Engineer: The target is a NifU domain-containing protein from Salacisavirus pssm2: MSDNQYEYLKRQHYLATHMELTEENVVRVLEELAPYVEADGGFLQFVEIEEETGYVKVRLGGACETCAMSAMTLKQGIEKKVMSEIPDCVGVVQVL

The starting binder is a nanobody: EVQLQASGGGLVQAGGSLRLSCAASGRTYGAIIVAWFRQAPGKEREFVTAIRWVSGETSYTDSVKGRFTISRDNAKNTVYLEMNSLKPEDTAVYYCATQPTIPSRIPRRPEQYDYWGQGTQVTVSS

Structure prediction before any mutation:
Amino acid sequence: MSDNQYEYLKRQHYLATHMELTEENVVRVLEELAPYVEADGGFLQFVEIEEETGYVKVRLGGACETCAMSAMTLKQGIEKKVMSEIPDCVGVVQVL
Amino acid sequence: EVQLQASGGGLVQAGGSLRLSCAASGRTYGAIIVAWFRQAPGKEREFVTAIRWVSGETSYTDSVKGRFTISRDNAKNTVYLEMNSLKPEDTAVYYCATQPTIPSRIPRRPEQYDYWGQGTQVTVSS
């Protein structure tokens, strides 16, 4: 197998198992998380992808914004889920 | 900000058809959920249908199921409402609305929507 064929197959497998970093794909992942955010009394908004860095910007509100521990735990869960499904995502930051 | 422009209303005989449009502008990919509400004279604004922008999931009030179809055109950043088999009780001002949060379920109450277009009149004569 040539190096070009190997890299092509490797990329095709990657695309079949992971989402690219796009606003559509980020929103798709965030929709899966909405029930968990709502169970904690919060709400979730997508703000943007910072294209130069690969950070995904979100807004968390409701009860989770009044407790730093809950907000940190929830943000970490959102970040872990997004990064696992969208590997090009560098991280998730909360904006005000 | 999201801005909405509803259009396509008019006068039609019972059994007829109309297509309403809701053009969205402002946000990068448009609204998360776009809904149509309607308000007949002397009545409260009521839910008609909605669509999730990304997944395409739809919700319809029972009285319009099978007659109305909501869809989205990605290229035009526009949501359409195709209304068929129109009845006099469909007469109302139709509004499109959206909200910025990502809810687990499509909201059906007017107070759950933050951004509203101006209405377009639909009149169905008997």

Where do they meet?

Analyst: On an acidic helical stretch of the target, Glu23 to Glu38, and the strand from Phe43 to Glu48. Numbering each chain sequentially, binder Tyr29 and Ile32 in CDR1 and Val54 in CDR2 surround target Val27. Binder Arg52 pairs with target Glu31, while CDR3 spans helix and strand. All structures and binding effects here are computed, not measured.

Engineer: Are arginine 27 to tyrosine, tyrosine 29 to isoleucine, isoleucine 102 to aspartate and serine 104 to asparagine predicted to be tolerated together?

Analyst: No, predicted affinity falls sharply, and no reliable pose emerges. Binder Ile102 normally rests against target Leu30 and Glu31, where aspartate plausibly brings both burial cost and repulsion.

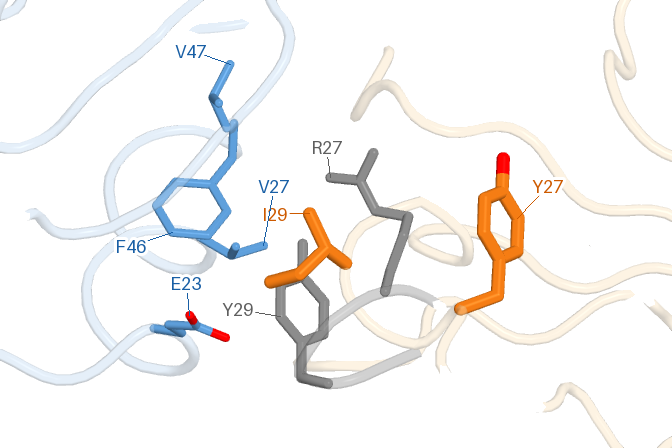
Tyrosine 29 to isoleucine and arginine 27 to tyrosine, overlaid on the earlier pose near target Glu23 and Phe46, with old side chains gray, new orange and target blue. Each close-up shows one of several predicted models, with close polar atoms joined by dashes; the discussion ignores those that don't recur across predictions.

Engineer: Do arginine 52 to histidine, valine 54 to serine, serine 55 to tyrosine and proline 103 to valine sacrifice predicted strength?

Analyst: Yes, heavily. The salt bridge to target Glu31 becomes a hydrogen bond, and Ser54 only grazes the helix. Tyr55's new helix contacts apparently cannot compensate.

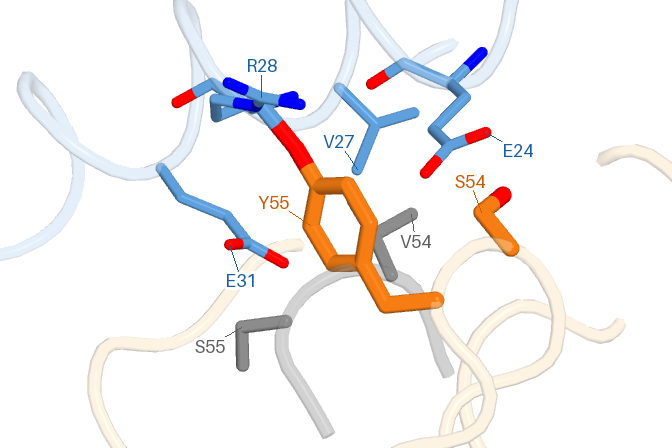
Valine 54 to serine and serine 55 to tyrosine beside target Glu24, Val27, Arg28 and Glu31.

Engineer: Are glycine 30 to threonine, proline 100 to leucine, proline 103 to threonine and serine 104 to alanine likely to harm binding?

Analyst: No, they are predicted to help, and this becomes the working design. Thr30 reaches target Val47, Leu100 still meets Gln45, and Thr101 now hydrogen-bonds to Gln45. Ala104 gives up serine's side-chain bond to target Glu38 but retains the backbone one. No single substitution can take the credit.

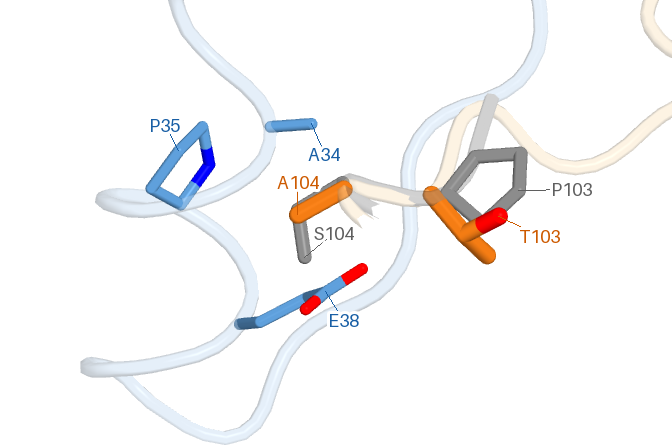
Serine 104 to alanine and proline 103 to threonine near target Ala34, Pro35 and Glu38.

Engineer: Does the model tolerate tyrosine 29 to histidine, valine 54 to methionine, leucine 100 to glutamate and threonine 103 to tryptophan?

Analyst: No, predicted affinity drops. His29 trades packing on target Glu23 and Phe46 for a bond to Val47's backbone. Binder Glu100 loses hold of target Gln45, and its charge may suit this acidic surface poorly.

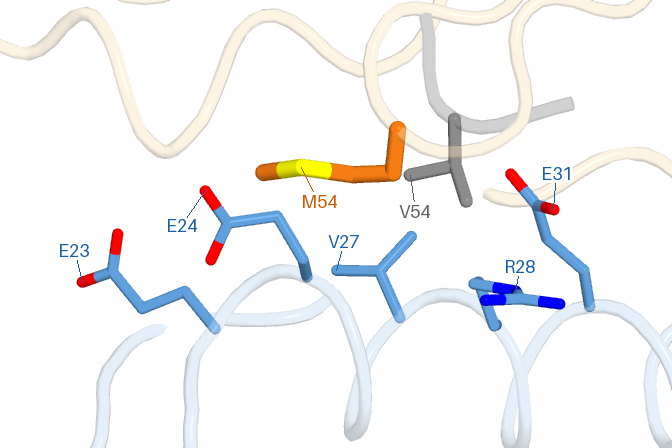
Valine 54 to methionine beside target Glu23, Glu24, Val27 and Arg28.

Engineer: Do tryptophan 53 to arginine and proline 107 to glycine cost any predicted strength?

Analyst: No, it improves, and both join the working design. Trp53 has no lasting contact, whereas Arg53 forms a salt bridge with target Glu23. That is the likelier explanation, though Gly107, which stays off the target, could affect the loop's shape.

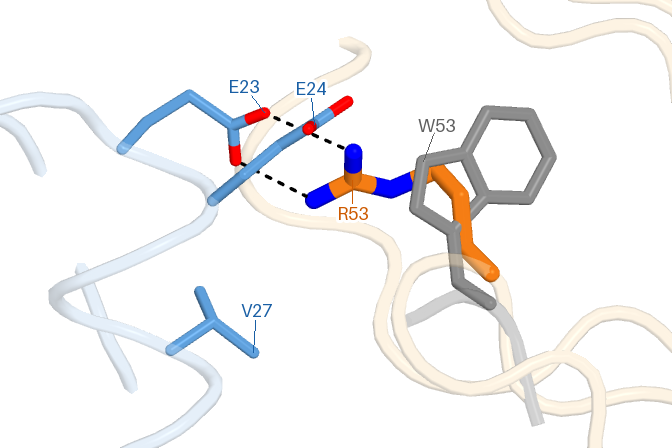
Tryptophan 53 to arginine near target Glu23, Glu24 and Val27.

Engineer: Are threonine 30 to leucine, leucine 100 to proline, threonine 103 to proline and alanine 104 to serine likely to be harmful?

Analyst: Yes, likely harmful. Restoring the original residues at 100, 103 and 104 recovers serine's bond to target Glu38, but Leu30 of the binder misses target Val47 and Arg52 loses its salt bridge.

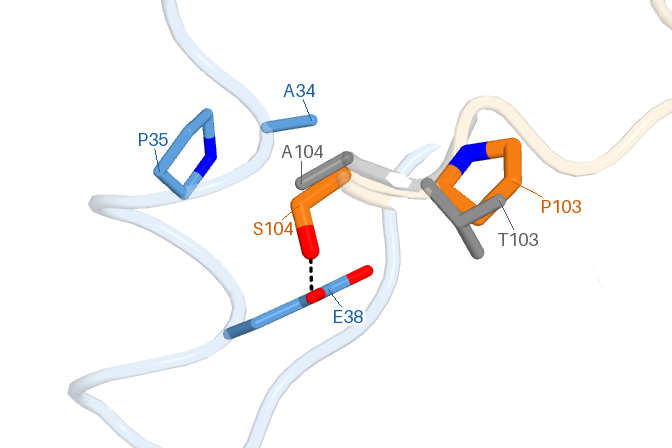
Alanine 104 to serine and threonine 103 to proline near target Ala34, Pro35 and Glu38.

Engineer: Is predicted affinity kept with arginine 53 to asparagine, valine 54 to alanine, threonine 103 to arginine and alanine 104 to arginine?

Analyst: No, much is lost. The bridge to target Glu23 disappears, and Ala54 covers less helix. Neither new arginine forms a salt bridge with target Glu38, suggesting that positive charge needs precise placement.

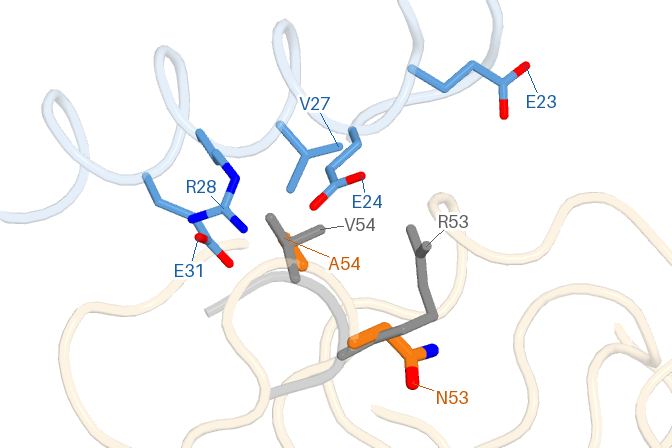
Valine 54 to alanine and arginine 53 to asparagine near target Glu23, Val27 and Arg28.

Engineer: Do tyrosine 29 to alanine, threonine 30 to glycine, isoleucine 33 to alanine and glutamine 112 to aspartate sacrifice modelled strength?

Analyst: Yes, a great deal. The smaller residues at 29 and 30 only skim the target strand, and binder Ile32 loses target Val27. Positions 33 and 112 make no steady contact, so any effect there is presumably indirect.

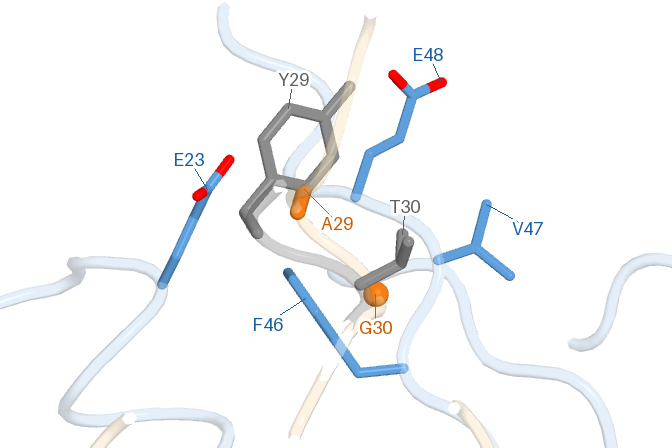
Tyrosine 29 to alanine and threonine 30 to glycine beside target Glu23, Phe46 and Val47.

Engineer: Are arginine 52 to aspartate and threonine 103 to alanine likely to hurt?

Analyst: Yes, severely in the prediction, which finds no dependable pose. Thr103 hardly touches the target, so the stronger suspect is Asp52, which would put like charges together at target Glu31.

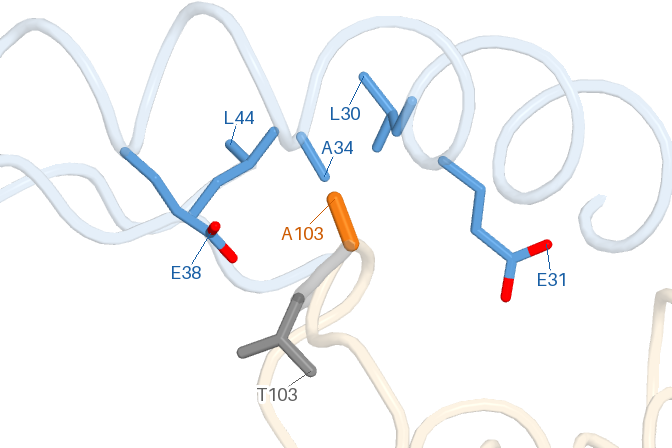
Threonine 103 to alanine, overlaid on the earlier pose near target Ala34 and Glu38.

Engineer: Are tyrosine 29 to histidine and isoleucine 102 to phenylalanine predicted to be tolerated?

Analyst: Yes, with affinity about unchanged, so the working design stands. Phe102 keeps the backbone bond to target Leu44 and extends to Val27, Gln45 and Phe46. His29 hydrogen-bonds to target Glu23 but leaves the strand. A gain and a loss may cancel.

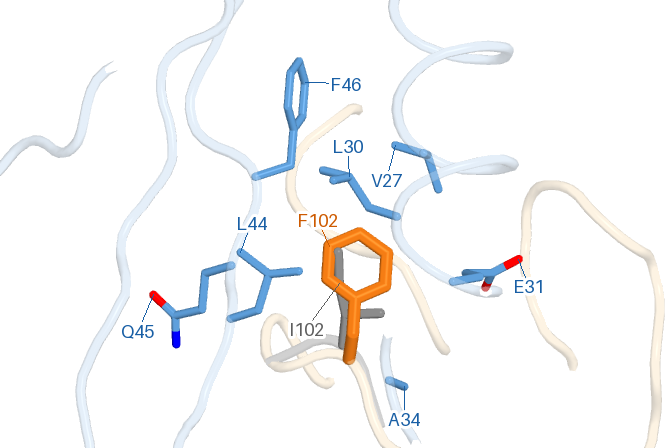
Isoleucine 102 to phenylalanine among target Val27, Leu30, Leu44 and Phe46.

Engineer: Do arginine 52 to asparagine and leucine 100 to glutamine give up predicted strength?

Analyst: Yes, substantially. Neutral Asn52 offers target Glu31 only a hydrogen bond, and Gln100 scarcely reaches target Gln45. The neighbors suffer too, with Arg53 losing its salt bridge and Thr101 its hydrogen bond.

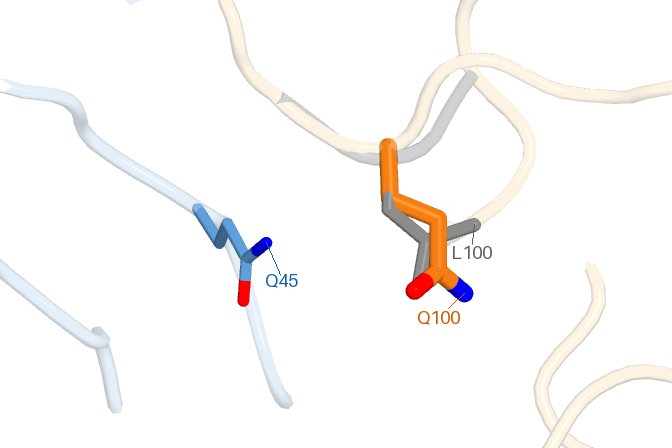
Leucine 100 to glutamine beside target Gln45.

Engineer: Are threonine 30 to asparagine and isoleucine 32 to tryptophan likely to harm binding?

Analyst: Yes, they are expected to weaken it. Trp32 covers more helix and Asn30 bonds to target Val47's backbone, but binder Arg27 loses its own bond there and Tyr29 leaves target Phe46 and Glu48. The added bulk may displace CDR1.

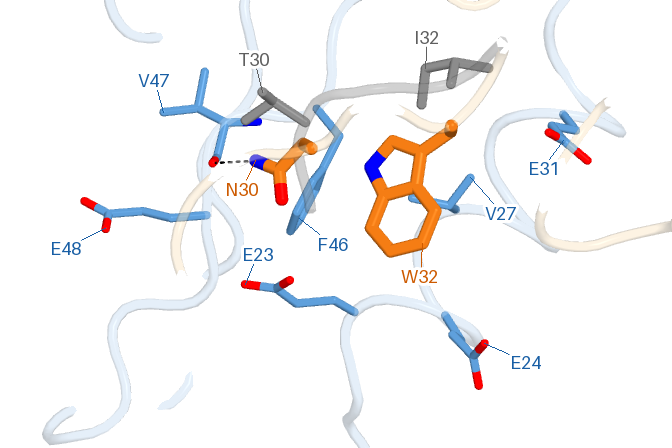
Isoleucine 32 to tryptophan and threonine 30 to asparagine near target Val27, Phe46 and Val47.

Engineer: Does the model tolerate tyrosine 29 to alanine with threonine 30 to isoleucine?

Analyst: No, predicted affinity declines. Ile30 shifts from target Val47 to Phe46, while Ala29 loses all the ring's contacts. A methyl group is probably too short to link helix and strand.

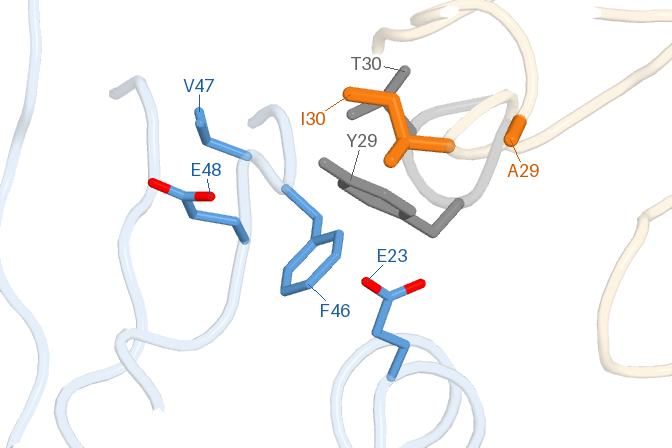
Tyrosine 29 to alanine and threonine 30 to isoleucine near target Glu23, Phe46 and Val47.

Engineer: Do threonine 101 to methionine and alanine 104 to valine sacrifice predicted strength?

Analyst: No, it is roughly preserved, though neither is carried forward. Met101 exchanges the bond to target Gln45 for packing on Phe43. Val104 adds contact with target Ala34 and keeps the backbone bond to Glu38.

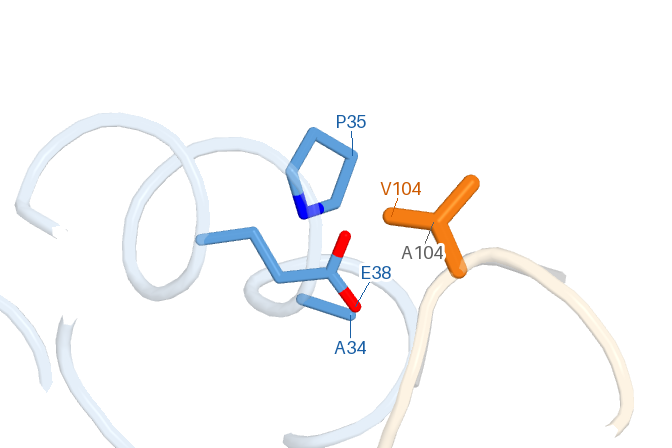
Alanine 104 to valine against target Ala34, Pro35 and Glu38.

Engineer: Are arginine 52 to lysine, leucine 100 to threonine, isoleucine 102 to tyrosine and threonine 103 to tyrosine likely to be harmful?

Analyst: Yes, predicted binding is far weaker. Tyr102 might bury a hydroxyl near target Leu30, and lysine may not reach Glu31 as arginine does, but without a trustworthy pose the cause stays open.

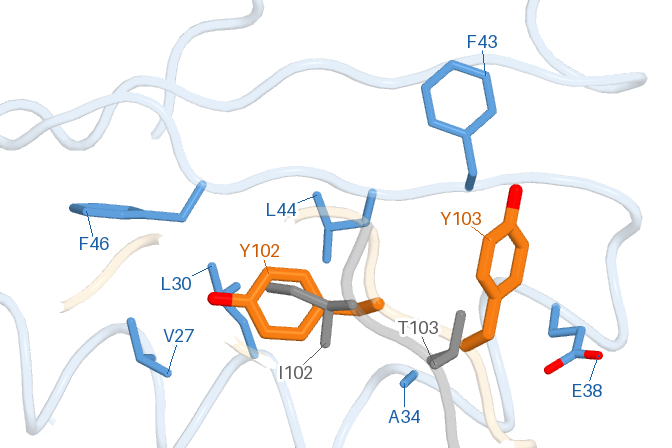
Isoleucine 102 to tyrosine and threonine 103 to tyrosine near target Leu30, Glu38 and Leu44.

Engineer: Does predicted affinity survive arginine 27 to asparagine and isoleucine 102 to glycine?

Analyst: No, it plunges, and the pose is unresolved. Glycine removes the side chain lying against target Leu30 and Leu44, probably leaving a cavity. Binder Arg27's bond to target Val47 is also at stake.

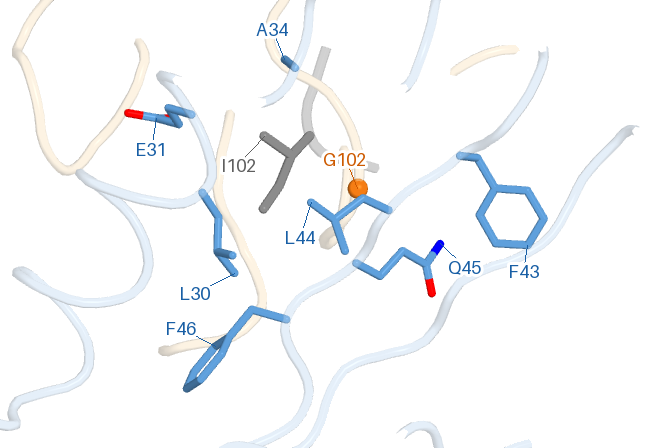
Isoleucine 102 to glycine, overlaid on the earlier pose near target Leu30, Glu31 and Leu44.

Engineer: Do arginine 27 to phenylalanine, arginine 52 to lysine, threonine 101 to tyrosine and isoleucine 102 to phenylalanine cost modelled strength?

Analyst: Yes, a large amount. Tyr101 and Phe102 lie against the target strand, but Phe27 makes no lasting contact, and the salt bridges to target Glu31 and Glu23 both vanish. Keeping a positive charge at 52 appears insufficient.

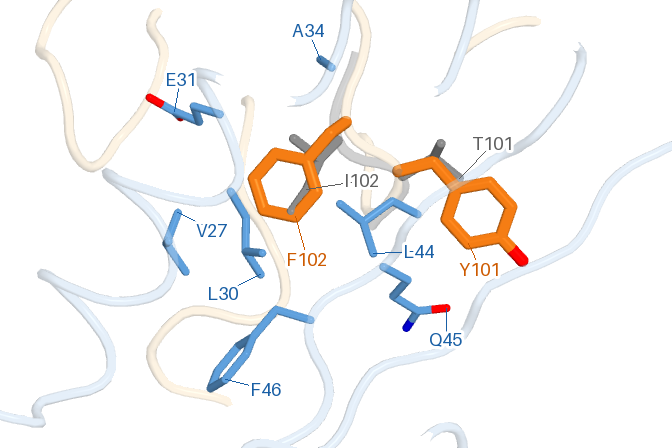
Isoleucine 102 to phenylalanine and threonine 101 to tyrosine near target Leu30, Gln45 and Phe46.

Engineer: Are tyrosine 29 to histidine, valine 54 to aspartate, leucine 100 to serine and isoleucine 102 to methionine likely to hurt?

Analyst: Yes, likely very harmful, with no convincing pose. One plausible cause is Asp54, a negative charge where valine packs against target Val27 and acidic Glu24.

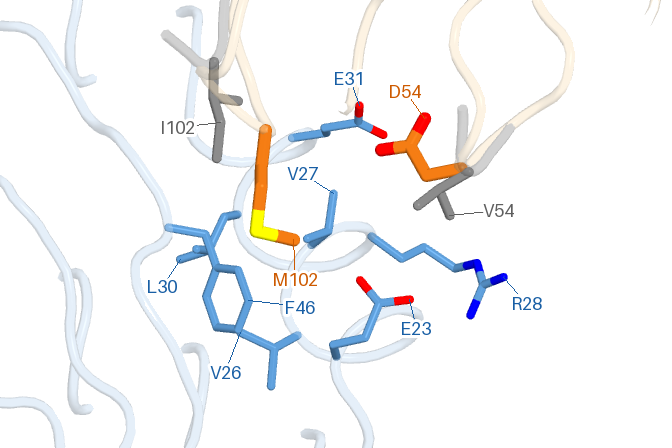
Isoleucine 102 to methionine and valine 54 to aspartate, overlaid on the earlier pose near target Val27, Leu30 and Glu31.

Engineer: Are isoleucine 32 to phenylalanine, leucine 100 to phenylalanine, isoleucine 102 to phenylalanine and threonine 103 to methionine predicted to be tolerated?

Analyst: No, computed affinity falls steeply and the pose is uncertain. Phe102 fits in an earlier variant, so several rings together may crowd the space around target Val27 and Gln45, though no contacts confirm this.

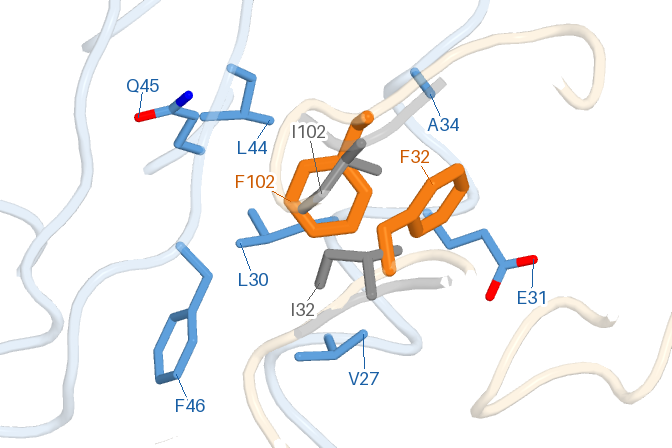
Isoleucine 102 to phenylalanine and isoleucine 32 to phenylalanine near target Val27, Leu30 and Phe46.

Engineer: Which design comes out best?

Analyst: The working design, with Thr30, Arg53, Leu100, Thr103, Ala104 and Gly107. It has a confidently modelled interface and is predicted to bind far better than the start: EVQLQASGGGLVQAGGSLRLSCAASGRTYTAIIVAWFRQAPGKEREFVTAIRRVSGETSYTDSVKGRFTISRDNAKNTVYLEMNSLKPEDTAVYYCATQLTITARIGRRPEQYDYWGQGTQVTVSS

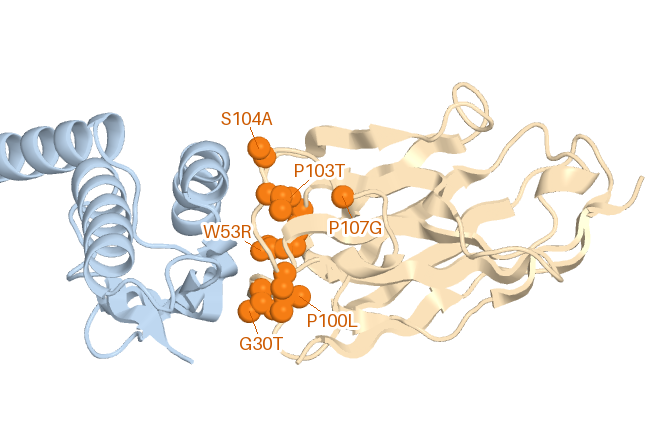
The final complex, with target pale blue, binder pale orange and substituted side chains as orange spheres.

Engineer: What does this target want from a binder?

Analyst: The predictions favor arginines at binder positions 52 and 53, paired with target Glu31 and Glu23. They favor a sizeable hydrophobic residue at 102, isoleucine or possibly phenylalanine, with its backbone bonded to target Leu44. Compact, nonpolar Ile32 and Val54 cover target Val27, while binder Arg27, Tyr29, Thr30, Leu100 and Thr101 hold the strand. Alanine or valine suits 104, whose backbone bonds to target Glu38.

They disfavor replacing Arg52, adding acidic residues at the interface, stripping the side chains at 29 or 102, and piling up bulky rings. Since substitutions always come in groups, each of these preferences remains an inference.